# Designing a minibinder against a Bacillales Holliday junction resolvase

The target was a Holliday junction resolvase from Bacillales, possibly a single domain of it. Enzymes of this kind cut the four-way DNA junctions formed during recombination.

Target sequence: MLIITENKLIDALEEYFTEHGFSVITKAKNRAPGIDLALFKNGVTLYIEAKGSVRNEYDTDPTIKPFTRNSVRNYVRKQITKLMEREEKGDGKNAFYIAAWPETPTYREEVNKKAKALSRLGYLHFWVQEDWSVKIEGPEADKLSQFVFKEVMQEL

The starting design, an 85-residue minibinder: QKIVVPLPFLSDDMQKLFNKLINLFADPDVSFTELLRAAKEFLRAVKKMSPDDRKKLKKEFKKIYEKIWKNSRSSFDIFDDDDDQ

The predicted pose of the binder on its target:
Amino acid sequence: MLIITENKLIDALEEYFTEHGFSVITKAKNRAPGIDLALFKNGVTLYIEAKGSVRNEYDTDPTIKPFTRNSVRNYVRKQITKLMEREEKGDGKNAFYIAAWPETPTYREEVNKKAKALSRLGYLHFWVQEDWSVKIEGPEADKLSQFVFKEVMQEL
Amino acid sequence: QKIVVPLPFLSDDMQKLFNKLINLFADPDVSFTELLRAAKEFLRAVKKMSPDDRKKLKKEFKKIYEKIWKNSRSSFDIFDDDDDQ
């Protein structure tokens, strides 16, 4: 089970994607307003709402326990709403709306309860693993893989 | 299912990198971090290839798009790009 703060999760995603040529459009940490992380490369925008498995204070106090199921349920609802609000403001072109979760049984269970609706909305999930790898799930995952294919083609 | 596309102009090492990458593109359960890493490794190796071999590889790559994403509703039009424009 991955124990990670929201701030560390955002930092890890930022570091990973900038290492692969994405530029940071916006970044918000702690209680700052706006999207947690927005990244851009070659006309494609990734809007990422991230949530950790433990409060940010865990970074300075490791006795803090991971979120309860009730808290996780509320955070899943909140992150979806934030993505909906971001999508409403966007122009809809070449944008991916992504919820990033630590790979925990509780997040898996709570997200699975909304899987059909999330699929119809076209939102992606980044499941961050204990080894810090990222699994993509969602109906638009093929389009993101096709973006990587286009990037490879252009560099040939 | 493992996809193998033998290309005689590729070295053995380049052939392995190419096959690895196309299988990651074709994998419905792909690790995105693994895909990006494989693409970076492949492109690093491509930079050592002759311009003629790179052009041949690009033609083969276009064929693979159709093989993997036949009937896909992609918004990216990678086959209308003309590199000489």
């Amino acid at each position: 089970m991955l124990i990670i703060t929201e701030n560390k999760l955002i930092d890890a995603l930022e570091e990973y994607f900038t290492e692969h040529g994405f530029s940071v459009i916006t970044k918000a940490k702690n209680r700052a307003p706006g999207i947690d992380l927005a990244l851009f490369k070659n006309g494609v925008t990734l809007y990422i709402e991230a949530k950790g498995s433990v409060r940010n204070e865990y970074d300075t106090d490791p006795t803090i326990k991971p979120f309860t199921r009730n808290s996780v349920r509320n955070y899943v609802r909140k992150q979806i709403t934030k993505l909906m609000e971001r999508e409403e403001k966007g122009d809809g072109k070449n944008a991916f709306y992504i919820a990033a979760w630590p790979e925990t049984p509780t997040y898996r269970e709570e997200v699975n309860k909304k899987a059909k609706a999330l699929s119809r909305l076209g939102y992606l999930h980044f499941w961050v693993q204990e080894d810090w790898s990222v699994k993509i799930e969602g109906p638009e995952a093929d389009k993101l893989s096709q973006f990587v294919f286009k990037e490879v083609m252009q560099e040939l | 299912q493992k996809i193998v596309v033998p290309l005689p102009f590729l070295s053995d090492d380049m052939q392995k990198l190419f096959n690895k990458l196309i299988n990651l593109f074709a994998d419905p359960d792909v690790s995105f971090t693994e895909l990006l890493r494989a693409a970076k490794e492949f492109l690093r190796a491509v930079k050592k290839m002759s311009p003629d071999d790179r052009k041949k590889l690009k033609k083969e790559f276009k064929k693979i798009y159709e093989k993997i994403w036949k009937n896909s509703r992609s918004s990216f039009d990678i086959f209308d790009d003309d590199d000489d424009q």

The site centred on the target's C-terminal helix, from Ala141 to Glu155, and the terminal Leu156. It also took in the neighbouring strand around Val134 and Ile136, and a helix carrying Tyr16, Phe17 and His20. The binder's three helices covered this largely hydrophobic surface. All structures and binding effects described here were computed, not measured in a laboratory.

## Round 1: Leu43Ile + Lys58Arg

Predicted binding was stronger with Leu43Ile + Lys58Arg than for the starting design. In the binder's second helix, isoleucine kept the leucine's contacts with the target's Val152 and Glu155. In the third helix, arginine lay against the target's Met153 and Leu156, as lysine had, and added a hydrogen bond to the Met153 backbone. Elsewhere, binder Leu57 reached target Leu156, and binder Trp69 reached target Asp142.

Arginine's long, donor-rich side chain suits the exposed carbonyls at the end of a helix, but neither mutation was tested alone, so neither could take the credit. Both were carried forward in the running best.

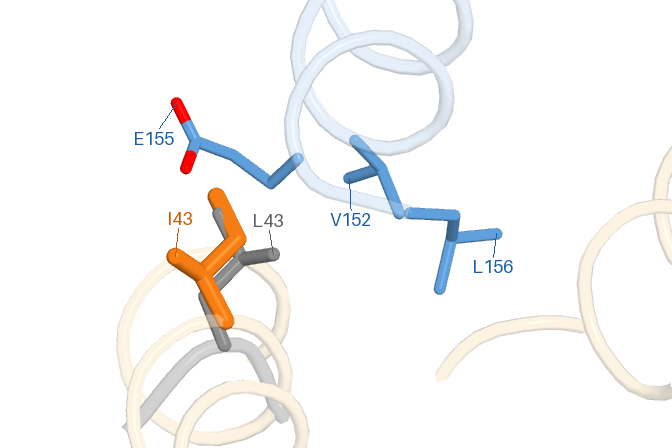
Leu43Ile beside the target's Val152, Glu155 and Leu156, with the old side chain in gray, the new one in orange and target residues in blue. These views use one predicted model apiece and draw its polar contacts as dashes; the text follows the consensus of the predictions, so the two can differ.

## Round 2: Leu35Ser

Leu35Ser made predicted binding much weaker than that of the running best. The leucine, in the second helix, had rested on the target's Ser145 and Val148, whereas serine only grazed Val148. A small polar group probably left this nonpolar patch poorly covered. New contacts from binder Phe32 to target Phe126 and from binder Phe79 to target Phe149 did not compensate, and leucine stayed.

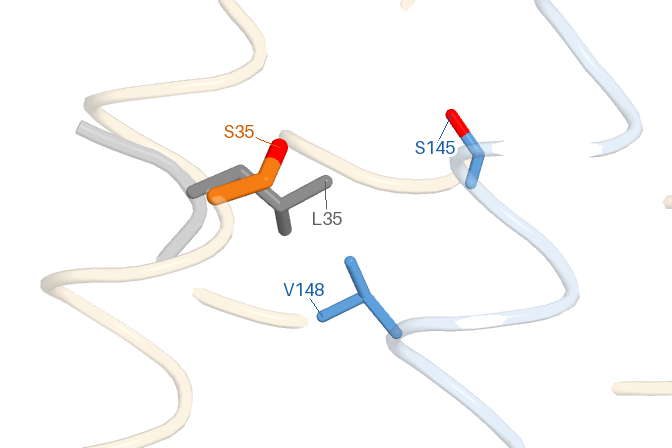
Leu35Ser with the target's Ser145 and Val148.

## Round 3: Phe61Met

With Phe61Met, predicted binding was about the same. This third-helix phenylalanine touched the target's Phe149, Val152, Met153 and Leu156, and methionine retained all but Val152. A flexible hydrophobic chain could apparently stand in for the ring, but the running best kept phenylalanine.

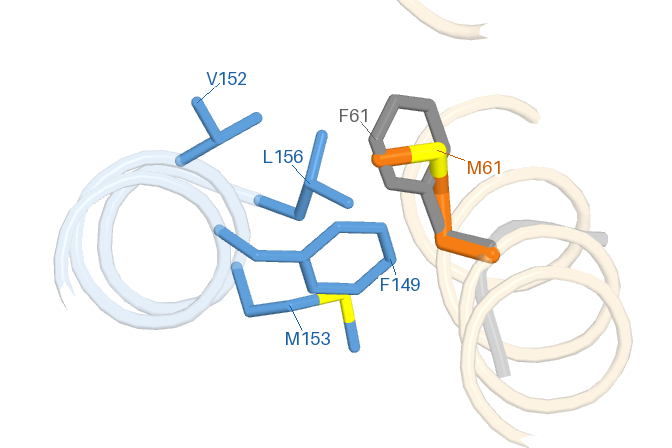
Phe61Met among the target's Phe149, Val152, Met153 and Leu156.

## Round 4: Ser31Val

Ser31Val strengthened predicted binding. The serine, in the loop before the second helix, had only brushed the target's Ser133 and Val134. Valine settled against the target's Lys135, plausibly using the hydrocarbon stem of that lysine as a nonpolar surface. The mutation joined the running best.

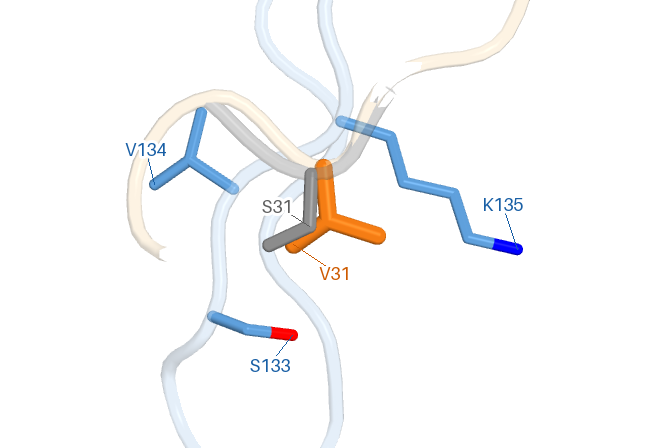
Ser31Val beside the target's Ser133, Val134 and Lys135.

## Round 5: Leu21Ile + Leu57Val

Leu21Ile + Leu57Val left predicted binding essentially unchanged. Leu21, in the first helix, had touched the target's Val152, and Leu57, in the third, the target's Leu156. Neither replacement held a steady contact, and binder Leu35 lost target Ser145.

However, binder Lys47 formed a salt bridge with target Glu155. The target's Leu156 also gained packing from binder Phe42 and a hydrogen bond to its backbone from binder Arg54. These gains may have offset the losses. The pair was not adopted.

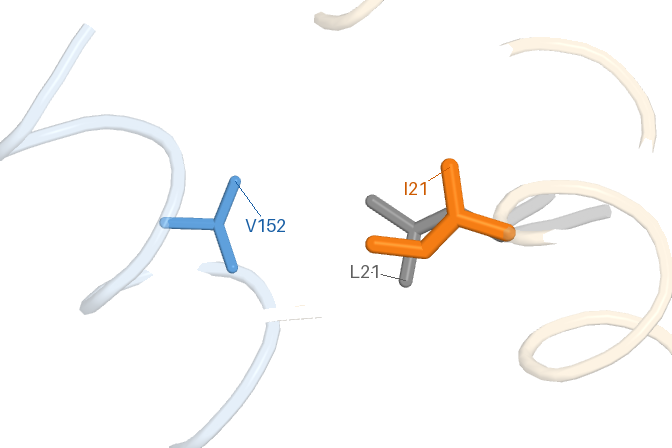
Leu21Ile near the target's Val152.

## Round 6: Phe61Met

Tried again, now with Val31 in the binder, Phe61Met again made no real difference to predicted binding. Methionine gave up the target's Val152 while holding Phe149, Met153 and Leu156. The repeat supported the inference that this position did not require an aromatic ring. Phenylalanine remained.

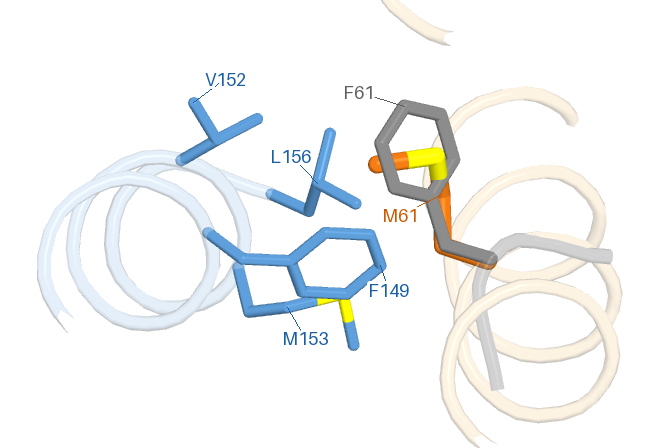
Phe61Met against the target's Phe149, Val152, Met153 and Leu156.

## Round 7: Arg54Lys + Ser74Leu

Predicted binding held level with Arg54Lys + Ser74Leu. In the third helix, arginine had hydrogen-bonded to the backbone of the target's Glu155, while lysine made only glancing contact with that residue and Leu156. In the binder's tail, serine's hydrogen bonds with target Gln146 gave way to leucine packing on target Lys143.

Binder Tyr65 took up a hydrogen bond to target Gln146, and binder Val46 met target Glu155, which may have balanced the exchange. Neither mutation was kept.

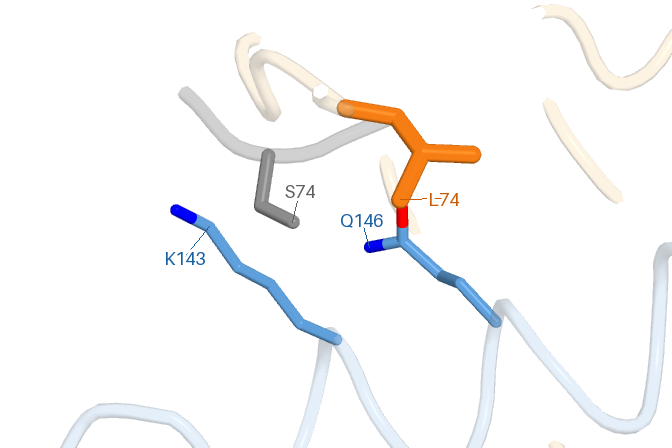
Ser74Leu with the target's Lys143 and Gln146.

## Round 8: Ile64Val

Ile64Val had no appreciable effect on predicted binding. Both side chains at this third-helix position only skimmed the target's Phe149, so removing one carbon probably cost little. The running best retained isoleucine.

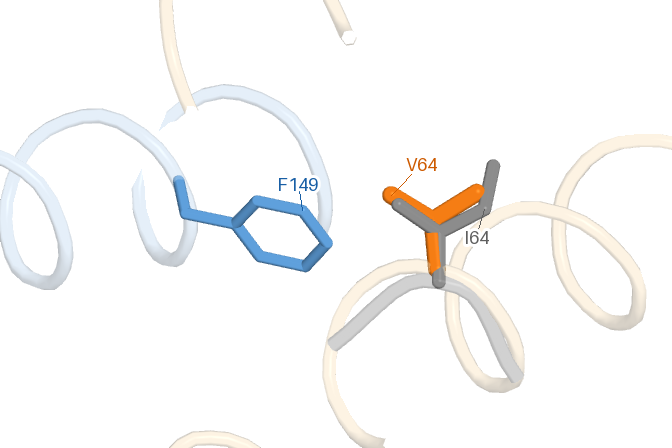
Ile64Val near the target's Phe149.

## Round 9: Ser74Tyr

For Ser74Tyr, predicted binding was comparable to that of the running best. Like leucine before it, tyrosine traded the serine's hydrogen bonds with target Gln146 for contact with target Lys143, and binder Tyr65 again bonded to Gln146. This tail position seemed to accept either polar bonding or bulkier packing. Serine was left in place.

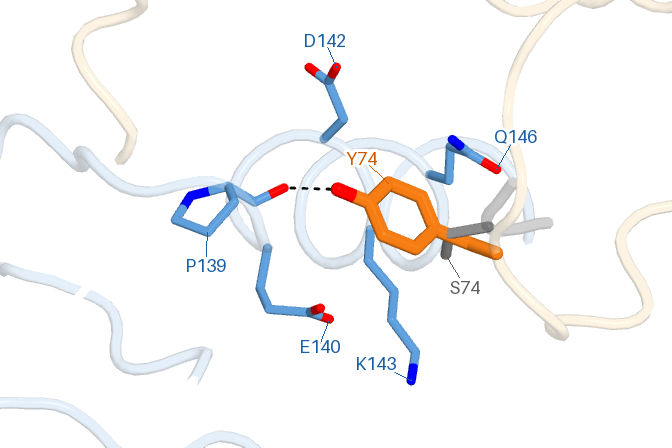
Ser74Tyr beside the target's Pro139, Glu140, Asp142, Lys143 and Gln146.

## Round 10: Val30Ile

Predicted binding became stronger with Val30Ile. The valine, in the loop next to binder Val31, had touched only the target's Ile136. Isoleucine kept that contact, extended to the target's Ala141 and gained a backbone-to-backbone hydrogen bond with Ile136. Its extra carbon may have filled the space between the target's strand and helix, seating the loop for backbone pairing. The mutation was carried forward.

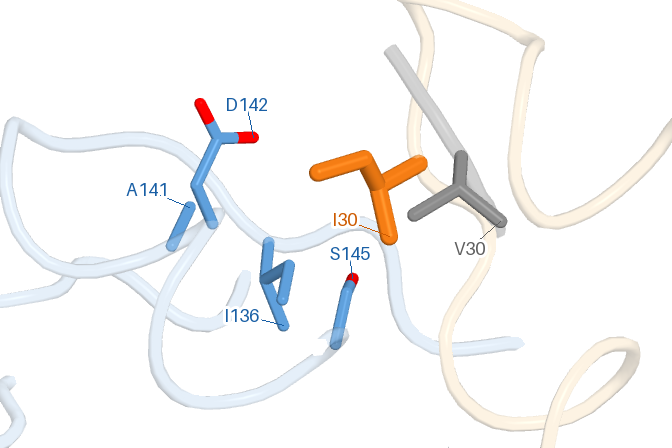
Val30Ile among the target's Ile136, Ala141, Asp142 and Ser145.

## Round 11: Phe25Ala

Phe25Ala weakened predicted binding. From the first helix, the ring had spanned the target's Val148 and Phe149, but alanine reached only Phe149. Binder Arg58 also lost its packing on target Met153, and binder Trp69 left target Asp142.

Binder Ile64 gained contact with target Phe149, and binder Tyr65 with target Gln146 and Lys150, yet these apparently could not replace the ring's coverage. The mutation was dropped.

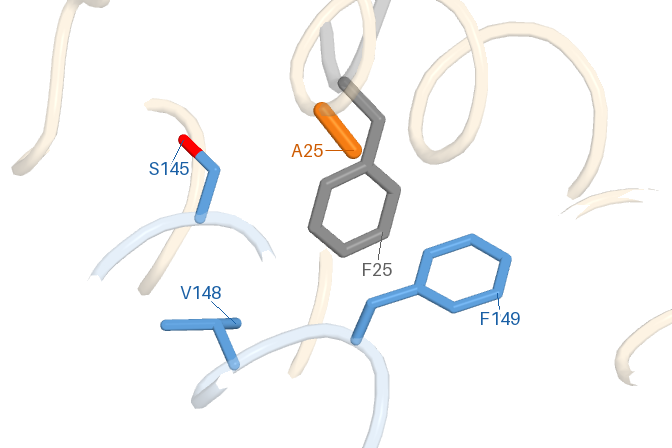
Phe25Ala with the target's Ser145, Val148 and Phe149.

## Round 12: Phe25Ile + Ile64Met

Predicted binding was far weaker with Phe25Ile + Ile64Met. Isoleucine at binder position 25, like alanine, held the target's Phe149 but missed Val148. Methionine at position 64 made firmer contact with target Phe149 than its predecessor. Meanwhile, binder Leu36 lost target Val148, and binder Lys62 lost target Met153.

Both replacements of Phe25 thus exposed Val148, suggesting that hydrophobicity without the ring's reach was insufficient. The methionine may also have contributed, since it was never tested alone. Both mutations were discarded.

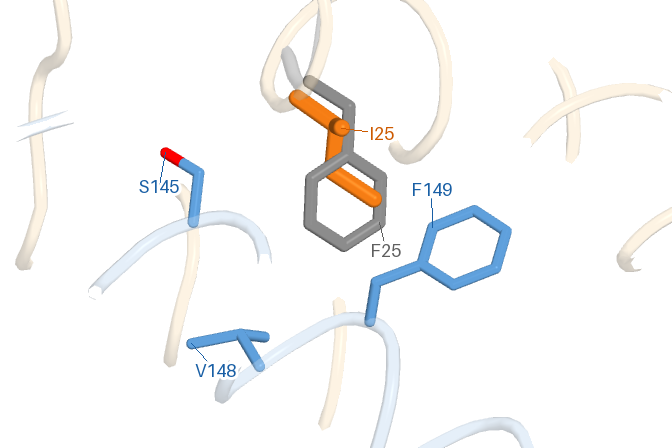
Phe25Ile facing the target's Ser145, Val148 and Phe149.

## Round 13: Leu57Val

On its own, Leu57Val left predicted binding about where it was. Unlike in round 5, valine preserved the leucine's contact with the target's Leu156. The shorter side chain seemed adequate here, but it was not adopted.

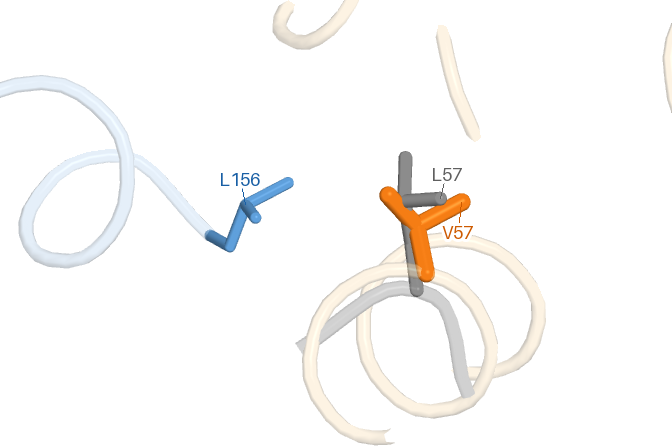
Leu57Val against the target's Leu156.

## Round 14: Arg37Leu

Arg37Leu produced no clear shift in predicted binding. This second-helix arginine had lain just within reach of the target's Tyr16 and His20, and leucine lightly touched only His20. The position was probably too peripheral for its charge to matter, and arginine stayed.

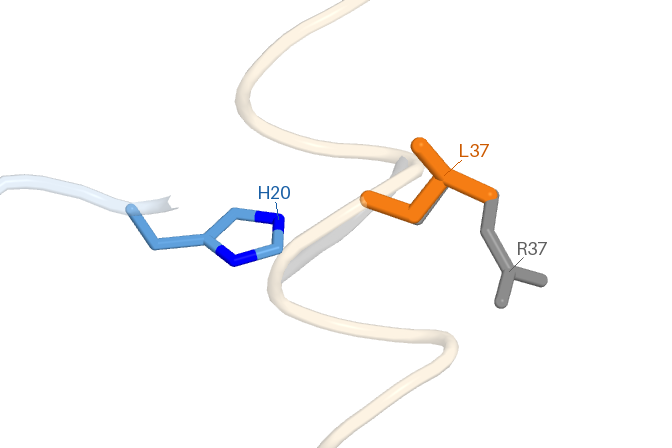
Arg37Leu near the target's His20.

## Round 15: Leu21Ile

Predicted binding was similar with Leu21Ile alone. The leucine's packing on the target's Val152 dwindled to a light touch. As in round 5, this contact appeared dispensable, perhaps because other binder residues also covered Val152. The running best did not change.

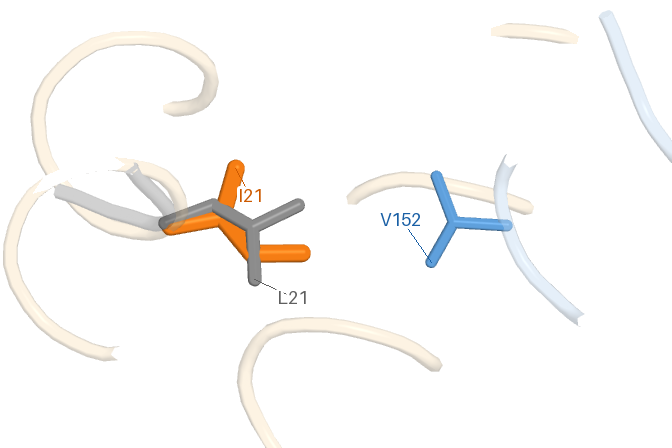
Leu21Ile beside the target's Val152.

## The final design

The best design overall came from round 10 and carried Val30Ile + Ser31Val + Leu43Ile + Lys58Arg. Its predicted binding was much stronger than the starting design's, and its interface was modelled with confidence.

Final sequence: QKIVVPLPFLSDDMQKLFNKLINLFADPDIVFTELLRAAKEFIRAVKKMSPDDRKKLRKEFKKIYEKIWKNSRSSFDIFDDDDDQ

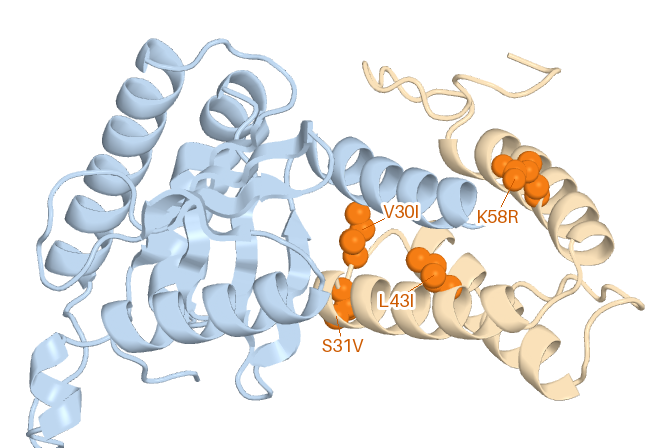
The whole final complex, with the target in pale blue, the binder in pale orange and side chains that differ from the start as orange spheres.

## What this target wants from a binder

The predictions favored bulky hydrophobic coverage of the target's C-terminal helix, especially around Val148, with leucine at binder position 35 and phenylalanine at 25. Binder position 61 accepted phenylalanine or methionine. Along the target's strand, branched nonpolar residues were preferred, with binder Ile30 against Ile136 and Ala141, and binder Val31 against Lys135. Near the target's C-terminus, binder Ile43 and Arg58 were favored as a pair.

Binder Phe32, Thr33, Leu36, Tyr65 and Trp69 also carried the modelled interface but were never varied. Binder positions 21, 37, 54, 57 and 74 tolerated the replacements tried, as did 64 with valine. The predictions argued most clearly against putting a small polar residue at position 35 or giving up the ring at 25, both of which reduced coverage of the target's Val148.